# Replacements in a minibinder against a HicB-like antitoxin

The binder covers a surface made of β-strands, their adjoining loops and one face of a helix, where hydrophobic patches lie among polar and acidic side chains. The target is a HicB-like antitoxin domain-containing protein from Pseudomonadota, and the sequence may represent a single domain.

Target sequence: MRYAIVIERAGNNFSGYVPDLPGCVATGATVEETETELLSAIQFHLEGLREDGVAAPAAESIVEYVFVPAQPCAPGDAPQAARP

The 94-residue starting binder meets this surface with its first two helices.

Starting sequence: SRRARMKRAMEYLAQLLDLLKQVKSEPALTAAIKQDLSNQLSDTMAATQSLIREIKEGVSAEESERRLAEFKKFIEDFAKKLAATVEEEKKKQQ

Co-folded model of the target and the binder:
Amino acid sequence: MRYAIVIERAGNNFSGYVPDLPGCVATGATVEETETELLSAIQFHLEGLREDGVAAPAAESIVEYVFVPAQPCAPGDAPQAARP
Amino acid sequence: SRRARMKRAMEYLAQLLDLLKQVKSEPALTAAIKQDLSNQLSDTMAATQSLIREIKEGVSAEESERRLAEFKKFIEDFAKKLAATVEEEKKKQQ
Repeated sequence: MRYAIVIERAGNNFSGYVPDLPGCVATGATVEETETELLSAIQFHLEGLREDGVAAPAAESIVEYVFVPAQPCAPGDAPQAARP
Repeated sequence: SRRARMKRAMEYLAQLLDLLKQVKSEPALTAAIKQDLSNQLSDTMAATQSLIREIKEGVSAEESERRLAEFKKFIEDFAKKLAATVEEEKKKQQ
């Protein structure tokens, strides 16, 4: 089973969370360390759910990058002023 | 219990992450202020992560409870500081 994770720069470090497991978070000095800590956090979270007799949430989240085209100026503005 | 303290540490780390998201997404804050506030959060997040590891390794309940209380206070104080900073920055834009 795979859970989507999100890792962000957090000031001097990195932090991570699991969209499908609220409260499942970690931080670390590098992306790799953060991933390692986040795996440990996932395991702890799932263990707690099992001990409580609660089914693990489904891995439903998908993380994707999308292309955002350059935004033109509002209609009526000087054409292409925001474009090089 | 150890499990309960671990759960609380994870909850505080999640609250710190939520504050970080608020800082990053707040339009009233300049990039410099966002960076400074994010650095303050990251320091406490690192300390919270370290406590999570230490609880797994058997740190005393007394020490872990003391540090959990410190993190709770930091979170409360930071939330107040963030609100005040946002208000001050909005006034500068007037």

Every structure and effect described here is computed rather than measured. Each trial is made on the running best and compared with it. Replacements are always in the binder, and target residues are identified as such.

## Trial 1

The p.Asn39Trp and p.Ser42Thr variant shows essentially unchanged predicted binding. On helix 2, Trp39 rests against target Asn12, which Asn39 only grazes. Thr42 leans on target Ala10 but lacks the hydrogen bonds that Ser42 makes to the backbone of target Ala10 and Asn12. New packing may offset the lost bonds. Neither replacement is kept.

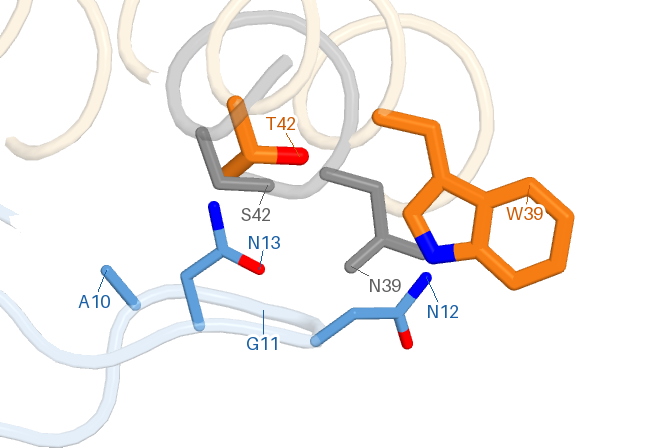
Close-up of p.Ser42Thr and p.Asn39Trp by target Ala10 to Asn13, with old side chains gray, new ones orange and target residues blue. In every panel, a dashed line is a polar contact in that particular model; the discussion ignores those that don't recur across predictions.

## Trial 2

Where p.Leu16Gln and p.Ser42Gly are made, the binder's predicted affinity climbs. Position 16, on helix 1, has no lasting target contact as either residue. Gly42 gives up the serine's hydrogen bonds and only brushes target Ala10 and Asn13. These contacts do not explain the gain, and neither replacement can be credited alone. Both enter the running best.

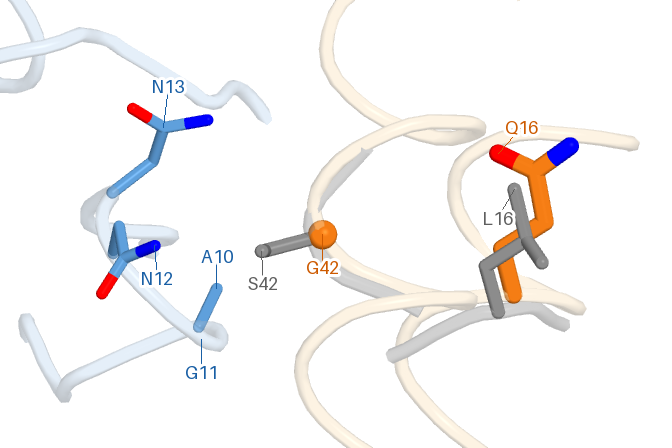
Close-up of p.Ser42Gly and p.Leu16Gln, with target Ala10, Gly11, Asn12 and Asn13.

## Trial 3

Once p.Lys21Val and p.Lys24Thr are introduced, the modelled interaction weakens. On helix 1, Lys21 lies against target Tyr17, and Lys24 hydrogen-bonds to the backbone of target Arg9. Val21 only skims target Glu8, and Thr24 has no stable contact. Binder Leu17 also shifts from target Tyr17 to Ser15. The short, branched side chains probably lack the reach of lysine, so both lysines stay.

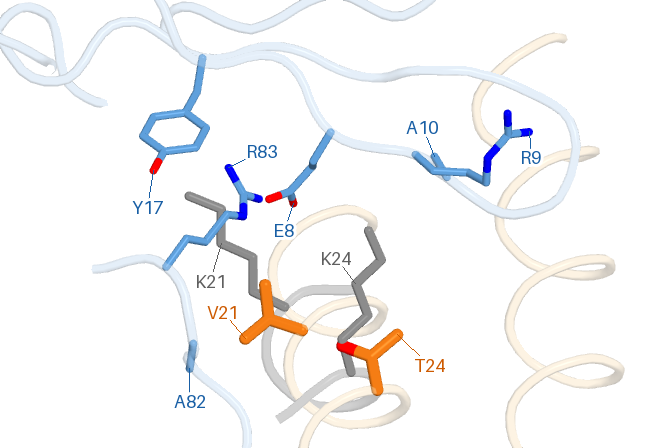
Close-up of p.Lys21Val and p.Lys24Thr, with target residues including Glu8, Arg9, Ala10 and Tyr17.

## Trial 4

The p.Leu20Ala and p.Asn39Leu variant is predicted to engage the target far less strongly than the running best does. Leu20 on helix 1 covers target Ala10, a contact that alanine cannot sustain. Position 39 stays marginal, near target Asn12. Lost hydrophobic packing at position 20 is the likelier cause, although the pair is not separated. Both are dropped.

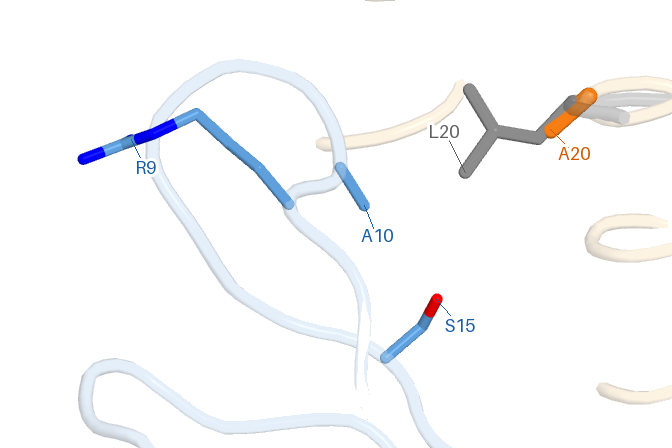
Close-up of p.Leu20Ala, with target Arg9, Ala10 and Ser15.

## Trial 5

Once p.Lys24Arg and p.Ala46Asp are introduced, the design becomes a much weaker binder in the prediction. Arg24 retains the hydrogen bond to the backbone of target Arg9. On helix 2, Ala46 lightly touches target Asn13 and Thr27, whereas Asp46 hydrogen-bonds to that asparagine. Binder Leu17 and Lys21 both leave target Tyr17, while binder Leu13 and Leu17 pick up target Thr27 and Ser15, respectively. A partly buried charge at position 46 may unsettle the fit, but the arginine could also contribute. Neither is kept.

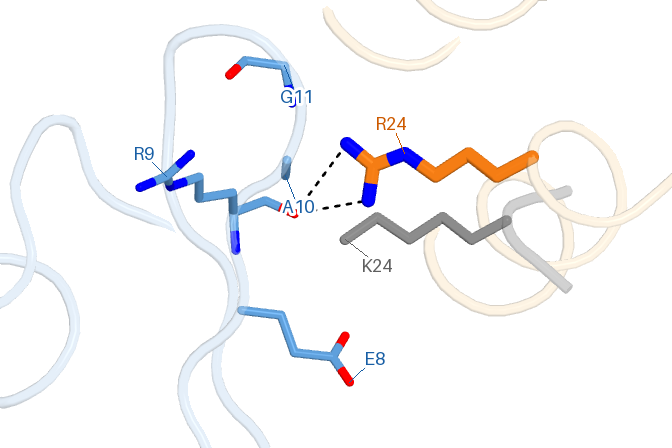
Close-up of p.Lys24Arg, with target Glu8, Arg9, Ala10 and Gly11.

## Trial 6

With p.Lys7Arg and p.Leu13Tyr, the binder's predicted hold on the target loosens sharply. In the running best, Lys7 grazes target Phe44, and Leu13 sits on target Val25 and Ala26. The variant cannot be placed reliably, so its contacts are unknown. Lysine to arginine is conservative, which makes crowding by the tyrosine ring a plausible but untested explanation. The pair is discarded.

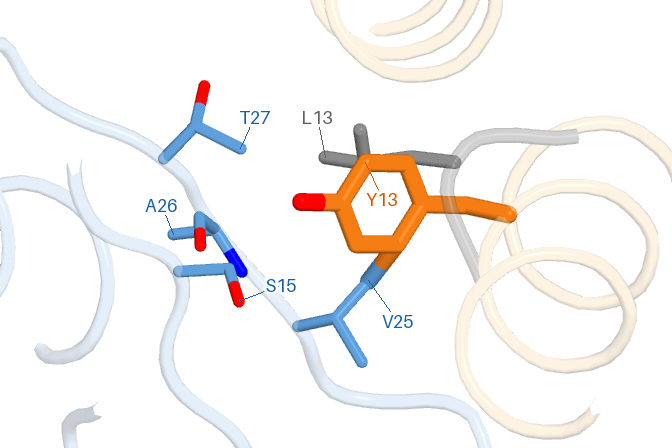
Close-up of p.Leu13Tyr, with target Ser15, Val25, Ala26 and Thr27.

## Trial 7

The p.Met6Phe and p.Lys7Asp variant shows much poorer predicted binding. Phe6 keeps the methionine's contact with target Phe44 and adds target Ala41, while Asp7 loses the lysine's light touch on target Phe44. Binder Met10 moves from that ring to target Cys24 and Val25, and binder Leu17 and Lys21 leave target Tyr17. The rigid ring may displace helix 1, or the aspartate may be unwelcome near the acidic target helix. Neither is retained.

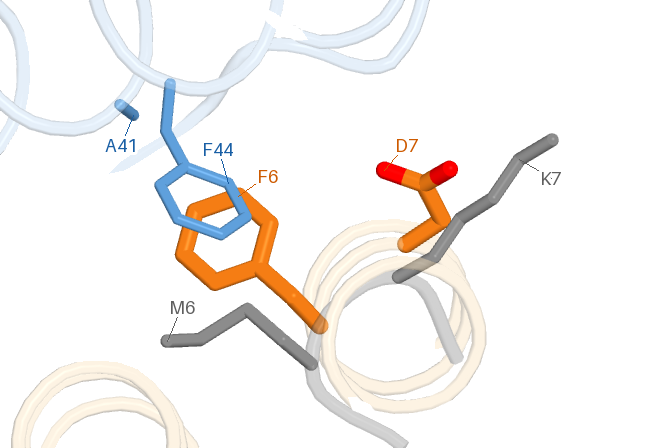
Close-up of p.Met6Phe and p.Lys7Asp, with target Ala41 and Phe44.

## Trial 8

Where p.Gln49Met is made, predicted affinity slips. Gln49 on helix 2 packs against target Thr27 and Glu37 and hydrogen-bonds to the backbone of that threonine. Met49 keeps the packing and adds target Ala26, but loses the bond. Since the side chains are similar in size, the amide's ability to satisfy a backbone group probably matters here. Gln49 stays.

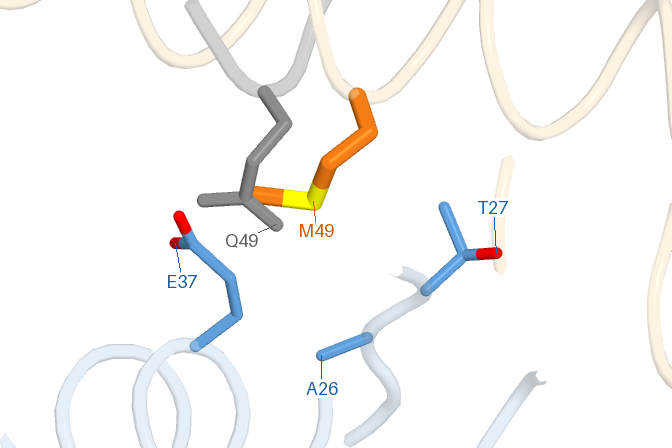
Close-up of p.Gln49Met, with target Ala26, Thr27 and Glu37.

## Trial 9

Once p.Met10Gln is introduced, the modelled interaction strengthens. Met10 on helix 1 touches target Ala41 and Phe44, whereas Gln10 touches only the phenylalanine. Farther along the helix, Lys21 gains a salt bridge to target Glu8. Glutamine may let the helix settle more favorably, though the local contacts alone do not account for the gain. Gln10 joins the running best.

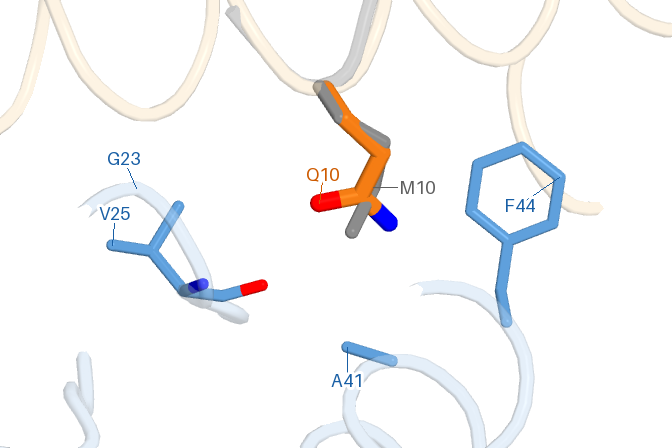
Close-up of p.Met10Gln, with target Gly23, Val25, Ala41 and Phe44.

## Trial 10

The p.Leu17Tyr variant is predicted to engage the target about as strongly as the running best does. Binder Leu17 lies on target Tyr17 and Val25. The tyrosine also spreads over target Glu8, Ser15 and Gly16, and hydrogen-bonds to the glutamate. The salt bridge to target Glu8 passes from binder Lys21 to Lys24, and binder Ala14 leaves target Val25. A ring appears to fit, but gains and losses may cancel. Leu17 stays.

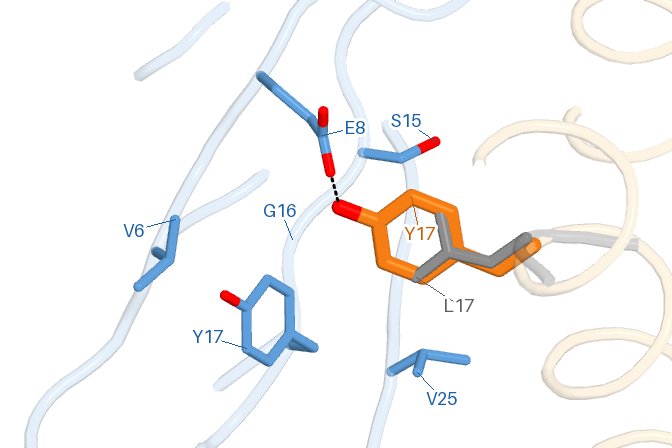
Close-up of p.Leu17Tyr, with target residues including Glu8, Ser15, Gly16, Tyr17 and Val25.

## Trial 11

Once p.Gly42Ser is introduced, the design is predicted to be neither a tighter nor a weaker binder. In the running best, the backbone of Gly42 hydrogen-bonds to target Asn13, whereas Ser42 bonds to the backbone of target Asn12. Binder Lys7 gains packing on target Phe44, and binder Lys21 loses its salt bridge. This neutral reversal suggests that glycine alone may not explain the gain in trial 2. Gly42 remains.

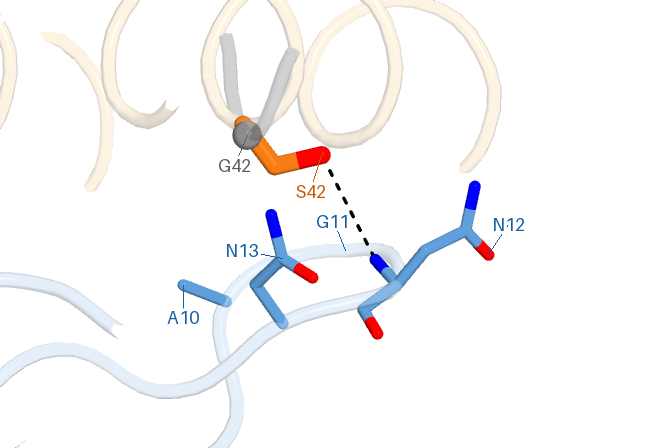
Close-up of p.Gly42Ser, with target Ala10, Gly11, Asn12 and Asn13.

## Trial 12

With p.Arg3His and p.Met45Phe, the predicted hold loosens greatly. Arg3, at the start of helix 1, forms a salt bridge with target Glu51. The shorter, mostly neutral histidine instead rests on target Phe44 and Gly48. On helix 2, Met45 covers target Thr27, whereas Phe45 turns to target Ala10. Binder Leu17 and Lys21 leave target Tyr17, and binder Gly42 loses its hydrogen bond. Lost charge pairing and added bulk could each be responsible. Both replacements are dropped.

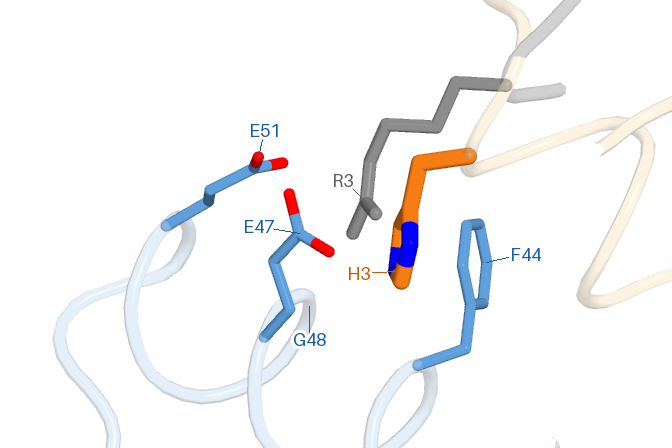
Close-up of p.Arg3His, with target Phe44, Glu47, Gly48 and Glu51.

## Trial 13

The p.Arg3Ala and p.Gln49Arg variant shows far poorer predicted binding. The model finds no dependable arrangement for the complex, so new contacts cannot be read. Alanine cannot replace the Arg3 salt bridge to target Glu51, and arginine may be too long for the place Gln49 occupies by target Ala26, Thr27 and Glu37. Their shares in the loss are unresolved, and neither is kept.

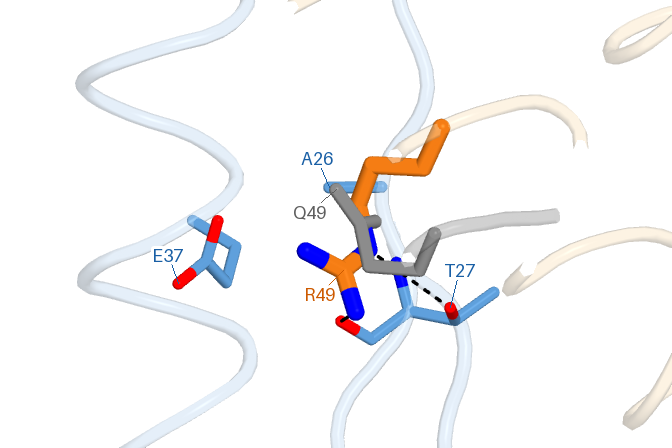
Close-up of p.Gln49Arg, with target Ala26, Thr27 and Glu37.

## Trial 14

Where p.Lys24Tyr is made, predicted affinity falls. Tyr24 preserves the lysine's hydrogen bond to the backbone of target Arg9, packs against that residue and adds a bond to the backbone of target Gly11. The richer contacts do not explain the decline. A slender, flexible cation may simply suit the neighborhood of target Glu8 better. Lys24 stays.

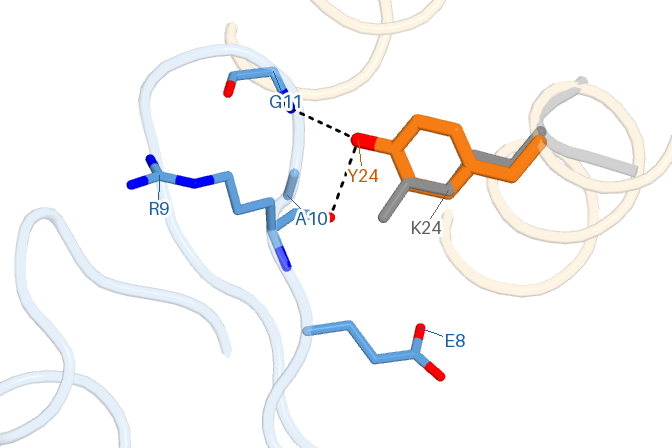
Close-up of p.Lys24Tyr, with target Glu8, Arg9, Ala10 and Gly11.

## Trial 15

Once p.Leu17Phe and p.Lys21Gln are introduced, the modelled interaction strengthens. Phe17 keeps the leucine's contacts with target Tyr17 and Val25 and extends to target Ser15. Gln21 gives up the lysine's packing on target Tyr17 and its salt bridge to target Glu8, which binder Lys24 takes over. Binder Ala14 leaves target Val25. The ring may cover the strands well without a hydroxyl to accommodate, but its effect is not separated from that of Gln21. Both are carried forward.

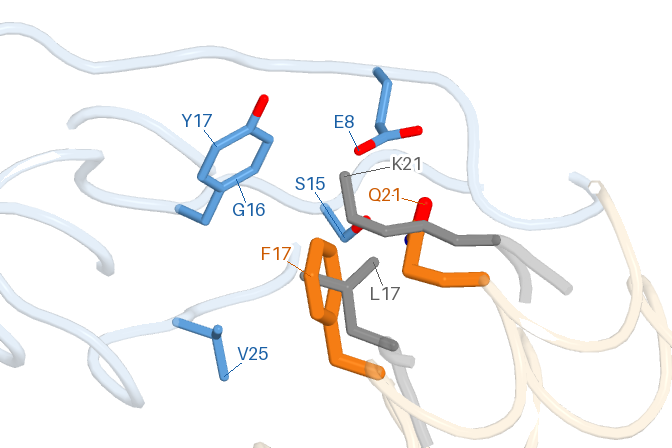
Close-up of p.Leu17Phe and p.Lys21Gln, with target Glu8, Ser15, Gly16, Tyr17 and Val25.

## Trial 16

The p.Ala14Val and p.Phe17Val variant is predicted to engage the target far less strongly than the running best does. Val14 adds target Val25 to the alanine's contact with target Gly23. Val17 reaches only target Val25, leaving target Ser15 and Tyr17. Reduced coverage probably contributes, and two β-branched residues may also destabilize helix 1. The pair is discarded.

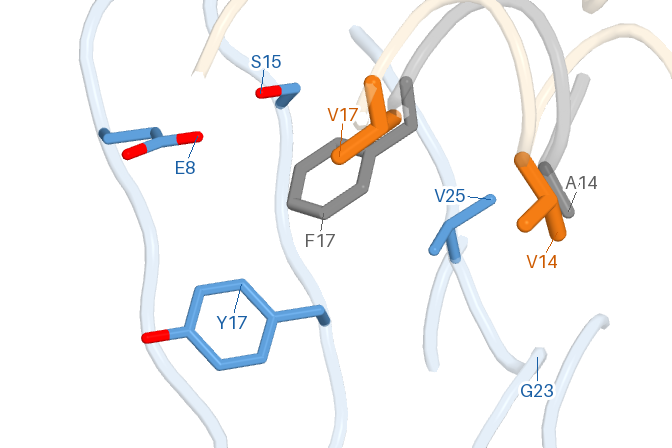
Close-up of p.Phe17Val and p.Ala14Val, with target Glu8, Ser15, Tyr17, Gly23 and Val25.

## Trial 17

Once p.Ala14Ile is introduced, the design becomes a weaker binder in the prediction. Like alanine, Ile14 contacts only target Gly23, so its bulk brings no new partner. A glycine allows a close approach, which a branched side chain may obstruct. Val14 could have a similar cost in trial 16. Ala14 stays.

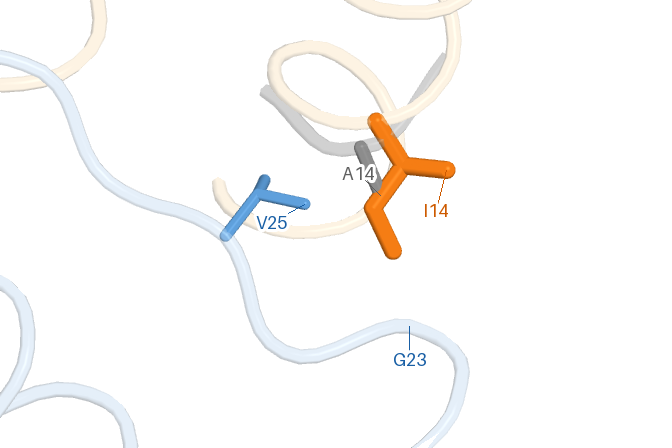
Close-up of p.Ala14Ile, with target Gly23 and Val25.

## Trial 18

With p.Ser25Ala and p.Gly42Ser, the predicted hold is about unchanged. Position 25 on helix 1 stays clear of the target as either residue. Ser42 trades the glycine's backbone hydrogen bond with target Asn13 for a bond to the backbone of target Ala10. As in trial 11, either small residue seems able to find a partner around this loop. Neither replacement is adopted.

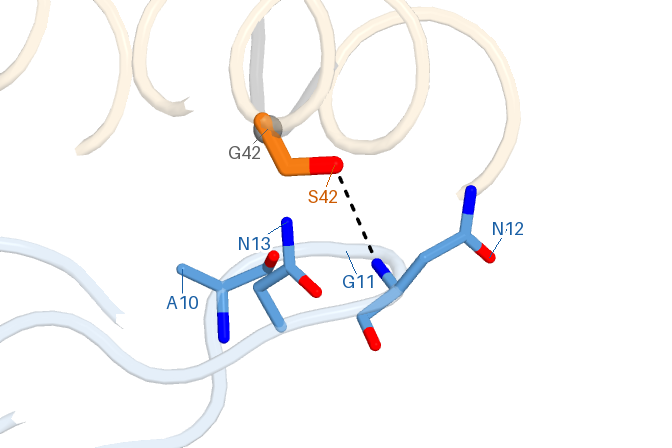
Close-up of p.Gly42Ser, with target Ala10, Gly11, Asn12 and Asn13.

## Trial 19

The p.Gln21Lys and p.Ala46Thr variant shows poorer predicted binding. Gln21 only brushes target Glu8, and Lys21 brushes target Glu8 and Tyr17 without recovering its salt bridge. Thr46 replaces the alanine's faint contacts with a hydrogen bond to target Asn13, while binder Gly42 loses its bond to that residue. The two positions may compete for one partner, though Lys21 could also contribute. Neither is kept.

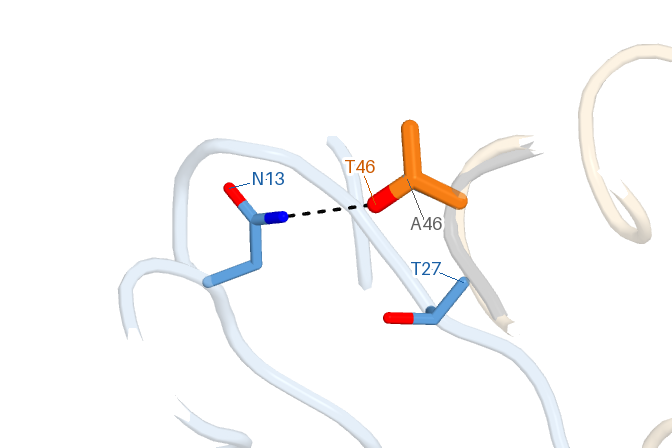
Close-up of p.Ala46Thr, with target Asn13 and Thr27.

## The final design

The overall best is the design from trial 15, carrying p.Met10Gln, p.Leu16Gln, p.Leu17Phe, p.Lys21Gln and p.Ser42Gly. Its predicted binding is far better than that of the start, and its interface is modelled with confidence.

Final sequence: SRRARMKRAQEYLAQQFDLLQQVKSEPALTAAIKQDLSNQLGDTMAATQSLIREIKEGVSAEESERRLAEFKKFIEDFAKKLAATVEEEKKKQQ

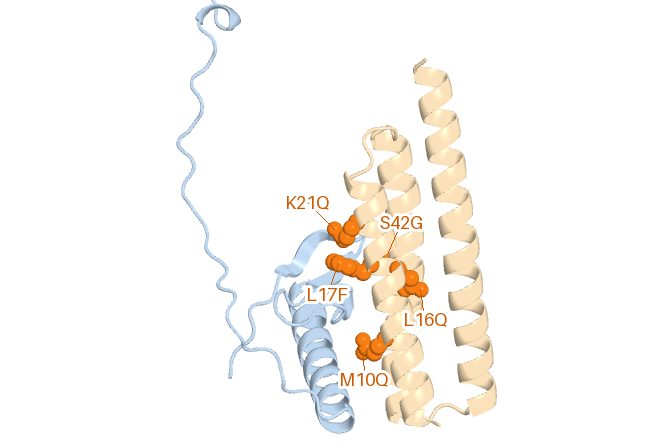
The whole final complex, with the target pale blue, the binder pale orange and side chains that differ from the start as orange spheres.

## What this target wants

Over the target's strands, the predictions favor closely fitted hydrophobic side chains: binder Leu13 on target Val25 and Ala26, Phe17 on target Ser15, Tyr17 and Val25, Leu20 on target Ala10, and Met45 on target Thr27. Target Phe44 is covered by binder Arg3, Met6, Lys7 and Gln10, with glutamine preferred to methionine at position 10.

Long, basic side chains meet the acidic patches. Binder Arg3 pairs with target Glu47 and Glu51, Lys24 with target Glu8, and Arg53, which no trial varies, with target Glu33 and Glu37. Binder Gln49 supplies hydrogen bonds to target Glu37 and the backbone of target Thr27. Small residues are favored at binder positions 14 and 46, and glycine or serine suits position 42.

Single replacements argue against isoleucine at binder position 14, tyrosine at 24 and methionine at 49. Paired replacements caution, less decisively, against removing Arg3, shrinking positions 17 or 20, adding rings at 6, 13 or 45, and placing aspartate or threonine at 46. Extra contacts alone do not reliably improve predicted binding, and the favored designs keep the existing packing and polar partners in place.